Nanobody substitutions against Legionella jordanis CbpM

The nanobody covers a mostly helical surface of CbpM, a putative chaperone-modulator protein from Legionella jordanis. Leucines, a methionine and an isoleucine supply hydrophobic surface, alongside arginines and acidic side chains.

Target sequence: MTRENKESGVLEGEDFFYLSLQQVSCSFGVSEKIIFDILDEGIVETQFNENKELQFDSEAIGRIRMVLRLHQDLGVNFPGAALALQLLQEIERLENLLSQK

Starting nanobody: EVQLQASGGGLVQAGGSLRLSCAASRSISIANFLGWYRQAPGKQRELVASILLPDITRYPDSVKGRFAISRDNAENTVYLQMNSLKPEDTAVYYCNTISSSGNEFWGQGTQVTVSS

The two are predicted to dock like this:
């Protein structure tokens, strides 16, 4: 993703485009190996295009973004960041249930 | 879709204090990651404070002990208290949130200028 992809990121329905492994790596400023390390945690559904190359939709990009932020800010390894993400999602689910009562 | 509005910037002398506010257009889940970032001219944007859940806060060494982040869920507002300000703290300050699903939102920046 180019440095100007902020403009495309403001478009509604980000789930209508995909990024390649290289684009995700460049966008987050991390190596492709780091992306693979995150994928190995099993919290991102892997998808492939017609040429059997990895592609990432908006949900995958969002989960990678959060894992990287937790890793960088909390200083935990990727298994810890992945666990934290799952727990945060459960906390949000419970919060929403409580607000509906 | 949440809109963030950062405010409270201004001119302050070195050693002074300033409090920034980031007002959200709607409530933000306790599970959201909230952060303050700054960017000085010609430099990359850097994190200066983050808060997750009620009390998990982190600061880089450059501001640790001088800056404090807090959130007021009733007011949908995140604060950055900046004490013992230095000229090198001069920057545009931005607030940011990332939801548990990874949706990211940025506020407009507020200028902080610290004179010697």
């Amino acid at each position: 993703m180019t440095r100007e992809n902020k403009e495309s990121g403001v478009l509604e329905g980000e789930d209508f485009f995909y990024l390649s492994l290289q684009q995700v790596s460049c966008s987050f400023g991390v190596s492709e190996k780091i992306i693979f390390d995150i994928l190995d945690e099993g919290i991102v559904e892997t998808q492939f295009n017609e040429n059997k190359e990895l592609q990432f939709d908006s949900e995958a990009i969002g989960r990678i973004r959060m894992v990287l932020r937790l890793h960088q800010d909390l200083g935990v390894n990727f298994p810890g960041a992945a666990l934290a993400l799952q727990l945060l999602q459960e906390i949000e689910r419970l919060e929403n249930l409580l607000s509906q009562k | 879709e949440v809109q963030l509005q950062a405010s409270g910037g201004g001119l302050v002398q070195a050693g002074g204090s300033l409090r920034l506010s980031c007002a959200a257009s709607r409530s933000i889940s306790i599970a959201n990651f909230l952060g303050w970032y700054r960017q000085a001219p010609g430099k990359q944007r850097e994190l200066v404070a983050s808060i997750l859940l009620p009390d998990i806060t982190r600061y880089p060494d450059s501001v640790k002990g001088r800056f404090a982040i807090s959130r007021d869920n009733a007011e949908n507002t995140v604060y950055l208290q900046m004490n013992s300000l230095k000229p090198e703290d001069t920057a545009v300050y931005y607030c940011n949130t990332i939801s548990s699903s990874g949706n990211e939102f940025w506020g407009q920046g507020t200028q902080v200028t610290v004179s010697s």

All structures and binding changes here are computed from modelled interfaces, not measured. Numbering is sequential along each chain and follows no antibody scheme.

At the start, the binder's CDR1 reaches target Glu92 and Glu95, its CDR2 lies against target Leu74 and Leu88, and its CDR3 spans target Arg65, Met66, Arg69 and Gln89. Each mutant is made from the parent, the best design so far, and every substitution is in the binder.

1. Ile98 to Phe comes out behind in the prediction. In CDR3, Ile98 rests against target Arg65, Met66 and Arg69. The ring keeps the latter two but loses Arg65, and binder Asn96 loses its hydrogen bond to Arg69. A broad, flat side chain probably fits this spot less well than a branched aliphatic one.

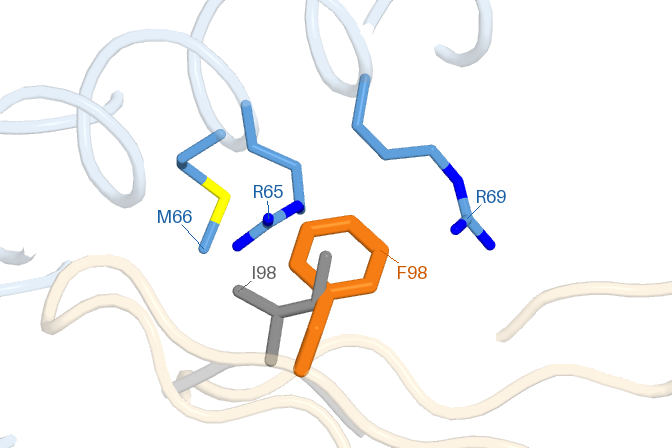
Ile98 to Phe, with the old side chain in gray, the new one in orange, and target Arg65, Met66 and Arg69 in blue. Throughout, dashed lines are the polar contacts of just the one model drawn; only those that persist from model to model count as bonds in the text.

2. Ile56 to Leu is predicted to be level with the parent. This CDR2 residue only grazes target Leu74, and leucine finds no steady contact, so little seems to be at stake. Ile56 stays.

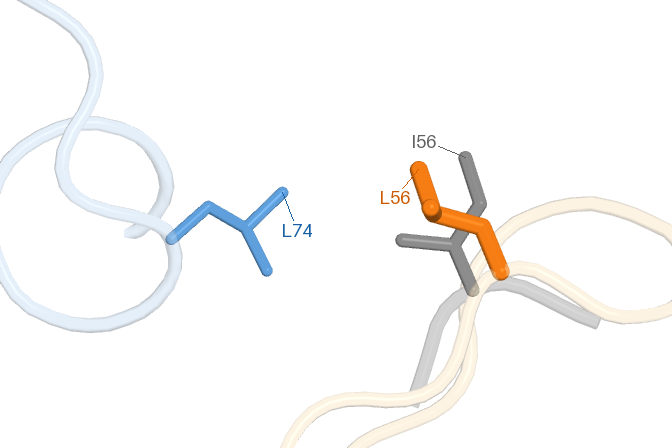
Ile56 to Leu beside target Leu74.

3. Ala31 to Gly with Ser100 to Thr leaves the prediction about unchanged. In CDR1, glycine gives up most of alanine's contact with target Leu88 and Glu92, and the loop loses its hydrogen bonds to target Glu95. In CDR3, threonine keeps serine's hydrogen bonds and adds packing against target Leu85 and Glu92. Losses and gains may cancel, and neither substitution is kept.

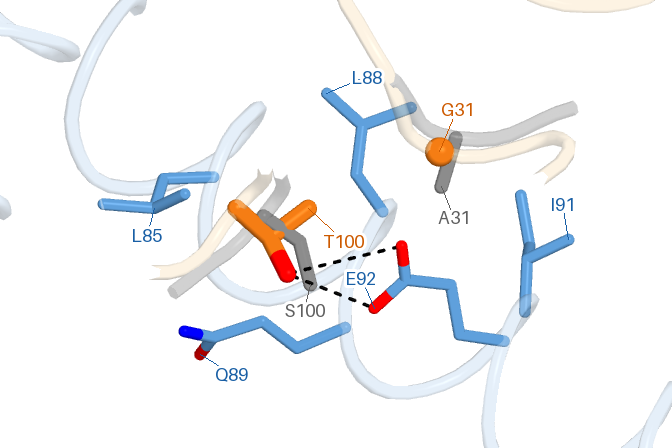
Ala31 to Gly and Ser100 to Thr, with target Leu85, Leu88, Gln89 and Glu92.

4. Ser101 to Arg comes out ahead in the prediction and is carried forward. Both side chains sit at the fringe of the CDR3 interface, only brushing target Gly62, Arg63 and Gln89. The contacts do not explain the gain.

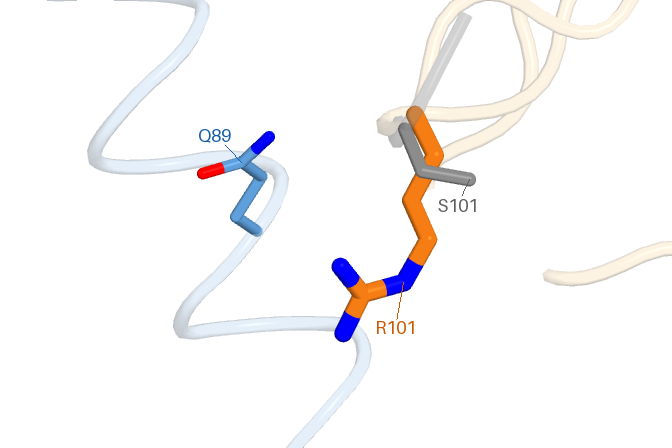
Ser101 to Arg near target Gln89.

5. With Ile98 to Gln, predicted binding falls far behind. Glutamine still lies against target Arg65, Met66 and Arg69 and even adds a hydrogen bond to Arg69, while binder Tyr37 loses its bond to target Asp73. The new bond probably cannot repay the cost of taking a polar amide out of water and placing it where hydrocarbon fits.

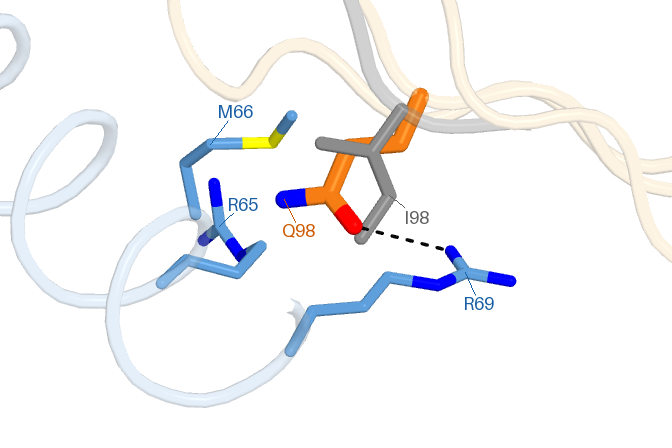
Ile98 to Gln among target Arg65, Met66 and Arg69.

6. Glu104 to Arg puts the mutant far behind in the prediction. The parent's CDR3 glutamate forms salt bridges with target Arg65 and Arg69. The mutant cannot be placed reliably, so its contacts are unknown, but reversing the charge would be expected to turn attraction into repulsion.

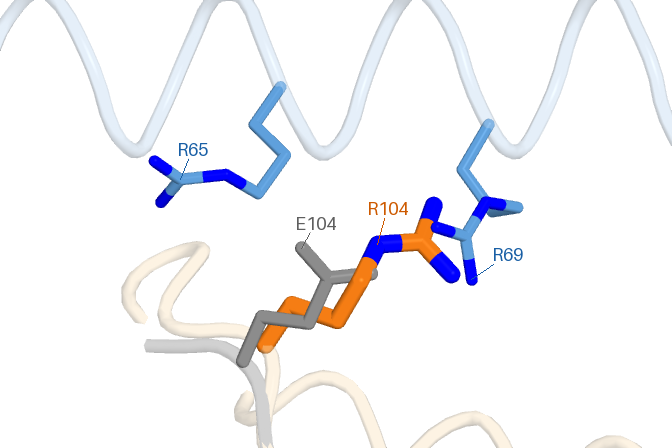
Glu104 to Arg, laid onto the parent's pose, with target Arg65 and Arg69.

7. Ala31 to Pro lands far behind in predicted binding. Proline retains alanine's contacts with target Leu88 and Glu92 and adds Ile91, so lost packing does not account for the result. Its ring restricts the backbone and removes an amide hydrogen, which may strain CDR1.

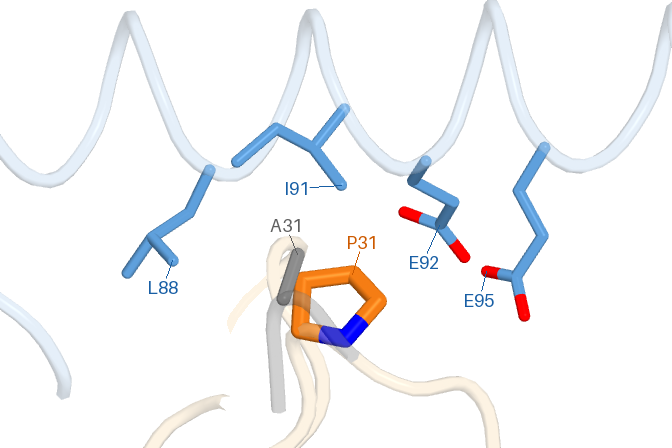
Ala31 to Pro with target Leu88, Ile91, Glu92 and Glu95.

8. Phe33 to Leu with Ser99 to Asn moves ahead in the prediction, and both enter the parent. In CDR1, Phe33 touches target Met66, Arg69 and Asp73. Leucine trades Met66 for Leu70 and Leu74, plausibly settling more closely into the hydrophobic surface. Position 99 in CDR3 only skims Met66 before and after. The contacts point toward Leu33, but the paired change leaves the credit unresolved.

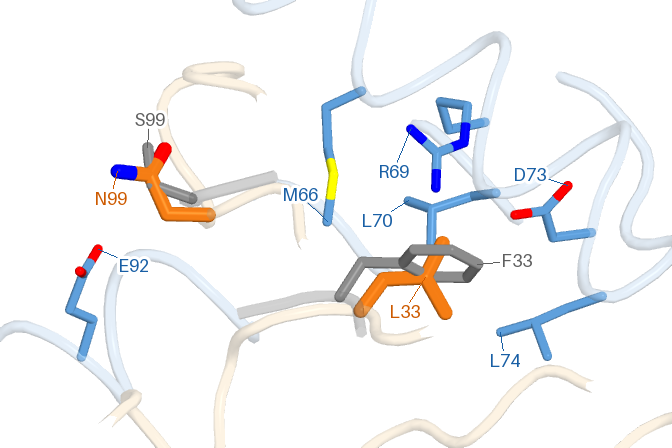
Phe33 to Leu and Ser99 to Asn, with target Met66, Arg69, Leu70, Asp73 and Leu74.

9. Asn99 to Thr comes out even in the prediction. Either side chain makes only glancing contact with target Met66, which suggests some freedom among small polar residues here. The parent keeps Asn99.

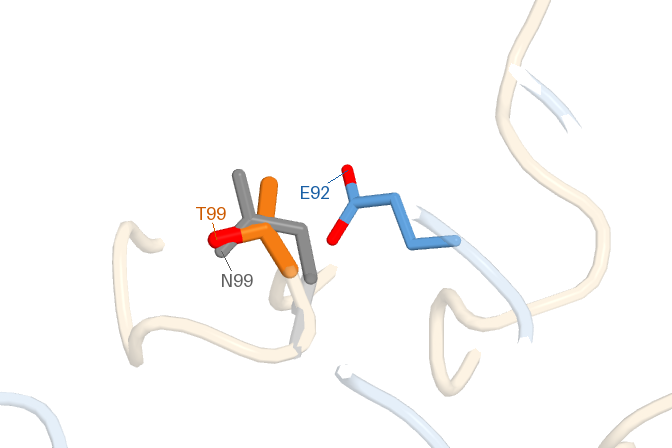
Asn99 to Thr with target Glu92.

10. Leu52 to Pro with Leu53 to Pro falls behind in modelled binding. Both CDR2 leucines lean on target Leu88, and Leu52 also meets Leu74. Pro53 keeps its contact, but Pro52 reaches only Leu74. Binder Leu33 also parts from Leu74, and binder Tyr37 loses its hydrogen bond to target Asp73. Adjacent prolines may reshape the loop as well as shorten its reach.

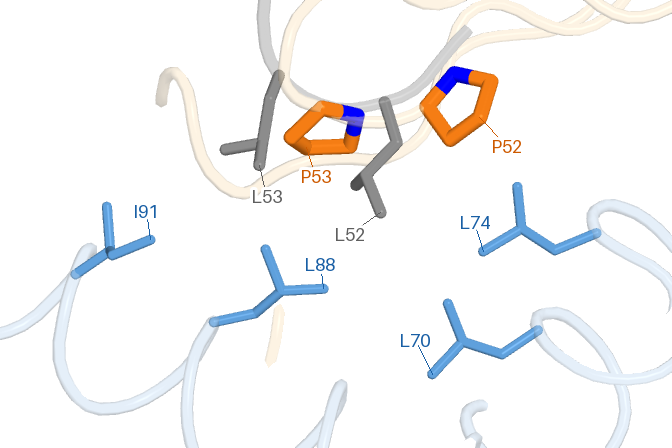
Leu52 to Pro and Leu53 to Pro, with target Leu70, Leu74, Leu88 and Ile91.

11. For Ser50 to Gln with Arg58 to His, the prediction is far behind the parent. In CDR2, Ser50 hydrogen-bonds to the backbone of target Asp73 and Arg58 rests on target Leu74. Both new residues bond to Asp73, and histidine still touches Leu74, but binder Leu33 and Leu52 lose their packing on that leucine. The longer glutamine may crowd them away, although neither substitution is tested alone.

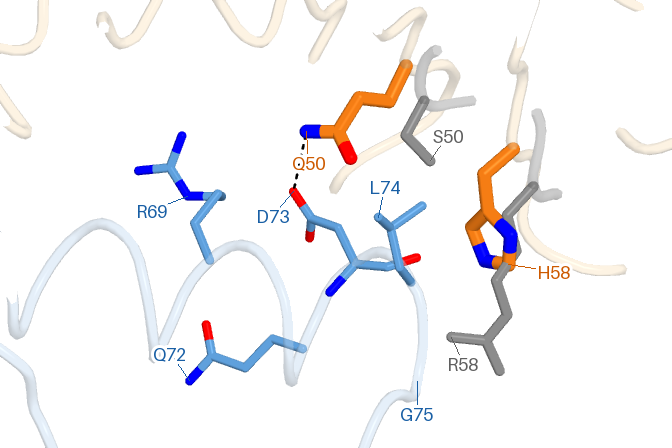
Ser50 to Gln and Arg58 to His, with target Gln72, Asp73, Leu74 and Gly75.

12. Ser100 to Gln roughly ties with the parent in the prediction and is not kept. Glutamine hydrogen-bonds to target Gln89 and Glu92, the same partners as serine, but loses contact with target Leu88. A longer polar side chain appears to offer no net benefit.

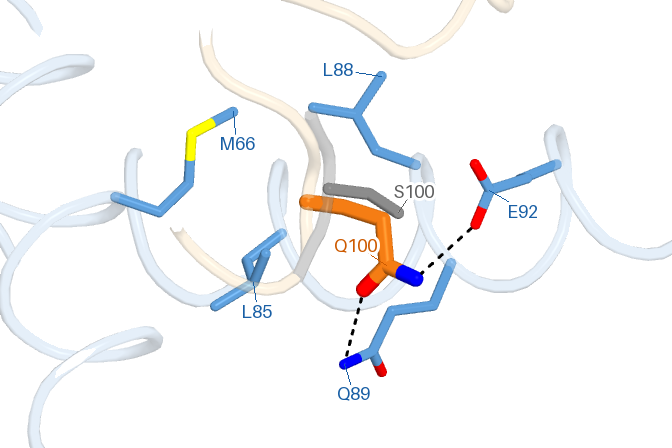
Ser100 to Gln with target Leu85, Leu88, Gln89 and Glu92.

13. Gly102 to Lys comes out far behind in the prediction. The hydrogen bond from this CDR3 backbone to target Arg65 survives, and the new side chain lies against target Gly62 and Arg63. That brings positive charges close together, so repulsion from Arg63 may contribute.

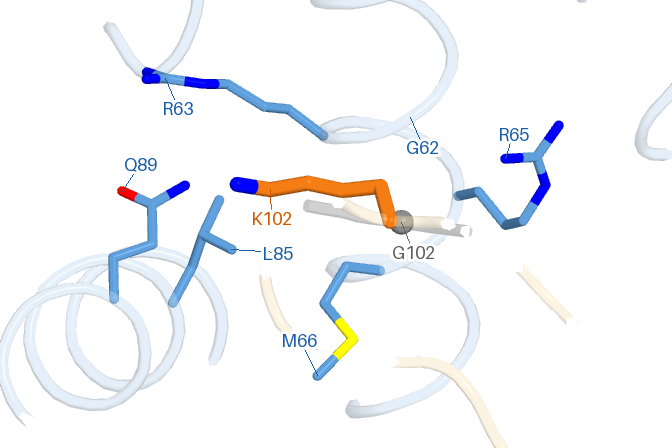
Gly102 to Lys with target Gly62, Arg63 and Arg65.

14. Gly102 to Phe also drops far behind in computed binding. The ring contacts target Gly62, Arg63, Met66 and Leu85 and the backbone bond to Arg65 remains, while binder Leu33 loses target Leu70. Since a neutral side chain fares poorly too, charge cannot be the whole explanation. The position probably needs glycine's small size or backbone freedom.

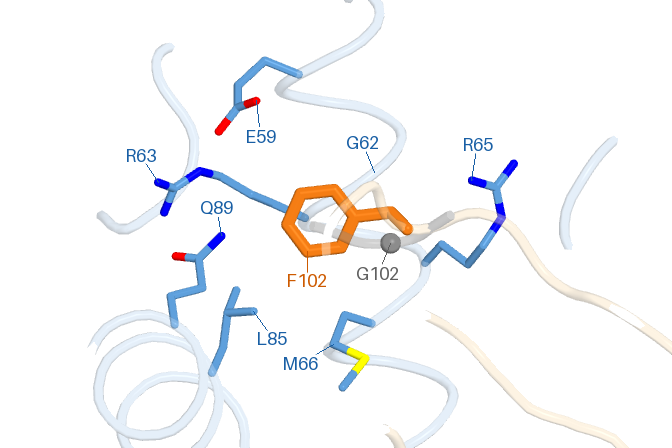
Gly102 to Phe with target Gly62, Arg63, Arg65, Met66 and Leu85.

15. Ala31 to Val with Leu33 to Ser is predicted to be far behind. Valine adds target Ile91 and Glu92 to alanine's Leu88 contact, but the backbone of binder Ile30 loses its bond to target Glu95. Serine gives up target Leu70 and Leu74 and hydrogen-bonds to Arg69 and Asp73, while binder Tyr37 loses its bonds to that same pair. Hydrophobic packing seems to be sacrificed for a mere exchange of polar partners, though either substitution could be responsible.

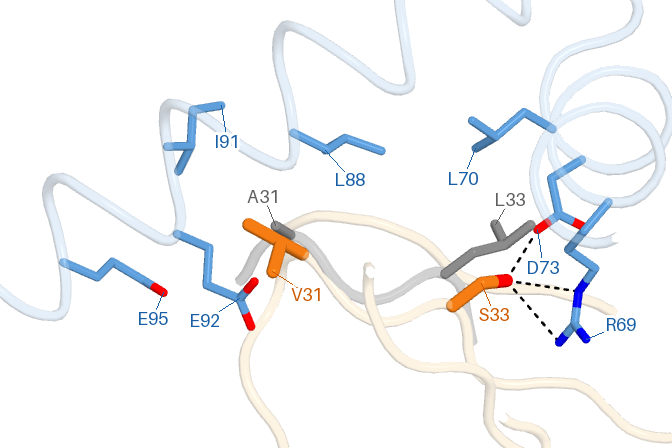
Ala31 to Val and Leu33 to Ser, with target Arg69, Leu70, Asp73, Ile91 and Glu95.

16. Arg101 to Ser comes out about level in the prediction. Both residues remain peripheral, brushing target Gly62 and Arg63, with a faint contact shifting from Gln89 to Glu92. Arg101 stays, but this reversal of mutant 4 suggests that its advantage is uncertain or depends on the surrounding sequence.

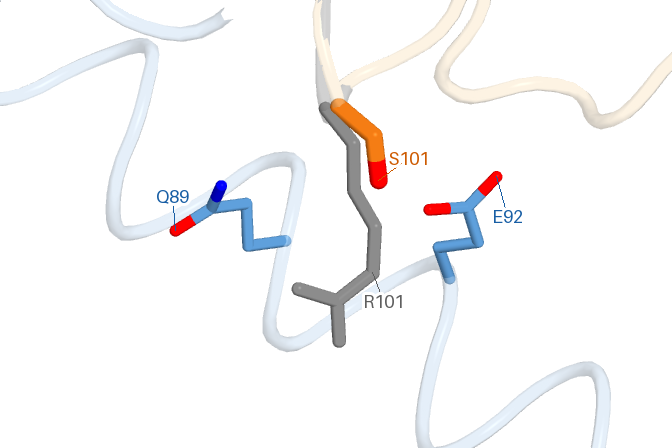
Arg101 to Ser with target Gln89 and Glu92.

17. Leu53 to Pro, on its own, is behind in the prediction. Proline still touches target Leu88, but binder Leu33 loses target Asp73 and Leu74, and binder Ser50 loses its bond to the Asp73 backbone. The cost seems to spread through neighboring residues, and this proline could be enough to account for mutant 10.

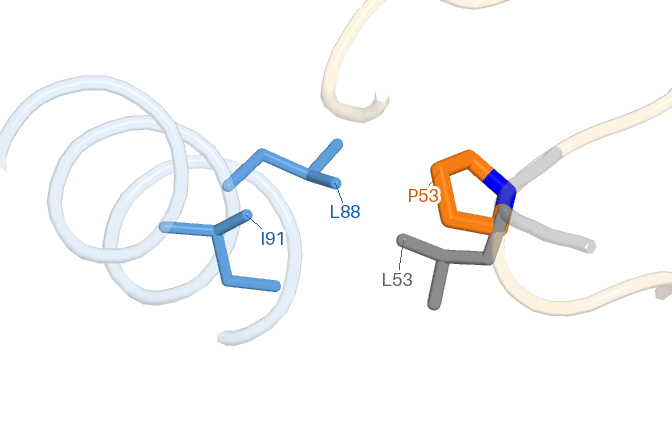
Leu53 to Pro with target Leu88 and Ile91.

18. Ser100 to Val pulls ahead in predicted binding and joins the parent. Valine gives up the hydrogen bonds to target Gln89 and Glu92, keeps the packing on Leu88 and Gln89, and adds Leu85. Threonine also reaches Leu85 in mutant 3 without a gain, but it carries a hydroxyl and comes with another substitution. A compact, wholly nonpolar side chain probably suits these leucines better.

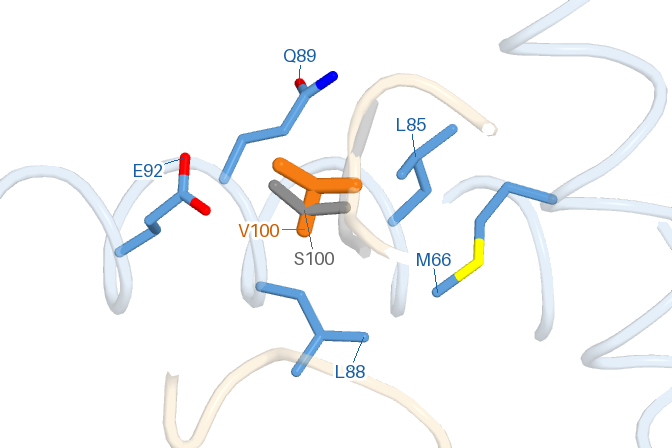
Ser100 to Val with target Leu85, Leu88, Gln89 and Glu92.

19. Ala31 to Arg with Val100 to Leu comes out behind in the prediction. Arginine gains salt bridges to target Glu92 and Glu95, but binder Ser29 and Ile30 lose their hydrogen bonds to Glu95. Leucine exchanges valine's contact with target Leu85 for the charged Glu92. Either loss may outweigh the new salt bridges.

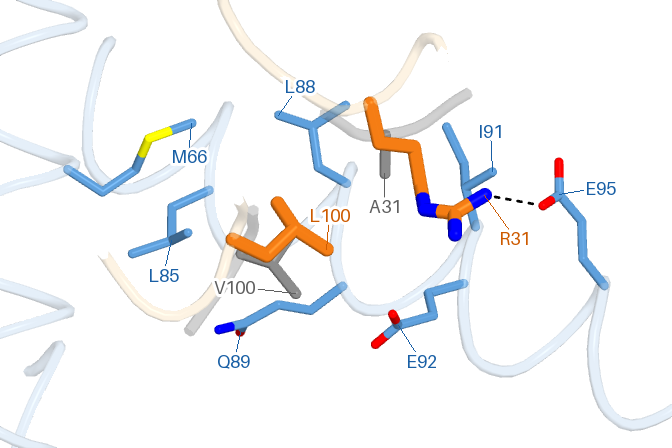
Ala31 to Arg and Val100 to Leu, with target Leu85, Leu88, Glu92 and Glu95.

The best design overall is mutant 18, carrying Phe33 to Leu, Ser99 to Asn, Ser100 to Val and Ser101 to Arg. It comes out far ahead of the start in the prediction, and its interface is modelled with confidence.

Final nanobody: EVQLQASGGGLVQAGGSLRLSCAASRSISIANLLGWYRQAPGKQRELVASILLPDITRYPDSVKGRFAISRDNAENTVYLQMNSLKPEDTAVYYCNTINVRGNEFWGQGTQVTVSS

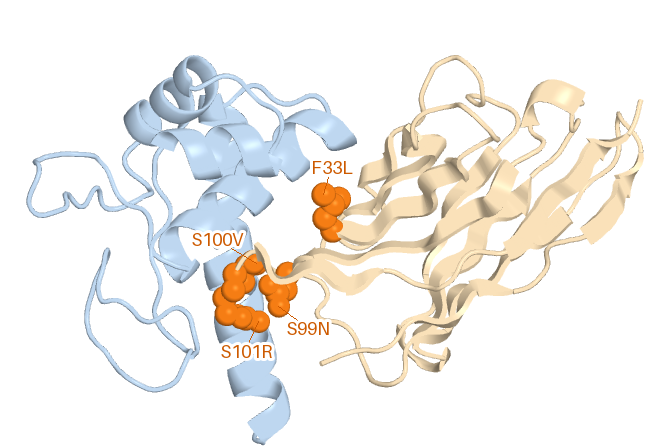
The final complex, with the target in pale blue, the binder in pale orange and the side chains that differ from the start as orange spheres.

On this target, the predictions favor aliphatic side chains of modest size. Binder Leu33 covers target Leu70 and Leu74, binder Leu52 and Leu53 meet target Leu88, and binder Val100 fits against target Leu85 and Leu88. At binder position 98, beside target Met66 and its flanking arginines, isoleucine is preferred to an aromatic ring or an amide.

Around that packing, the predictions favor an acidic residue at binder position 104 facing target Arg69. The best design also holds hydrogen bonds from binder Tyr37, Ser50 and Asn96 to target Arg69 or Asp73, and from binder Ser29 and Ile30 to target Glu95. Binder Arg101 forms a salt bridge with target Glu92 in the final model, though its benefit is uncertain, and binder positions 56 and 99 tolerate the conservative changes tried.

The predictions favor keeping binder Ala31 and Gly102 small. They disfavor proline at 31 or 53, a positive charge at 104, and new polar contacts that come at the expense of existing hydrophobic packing.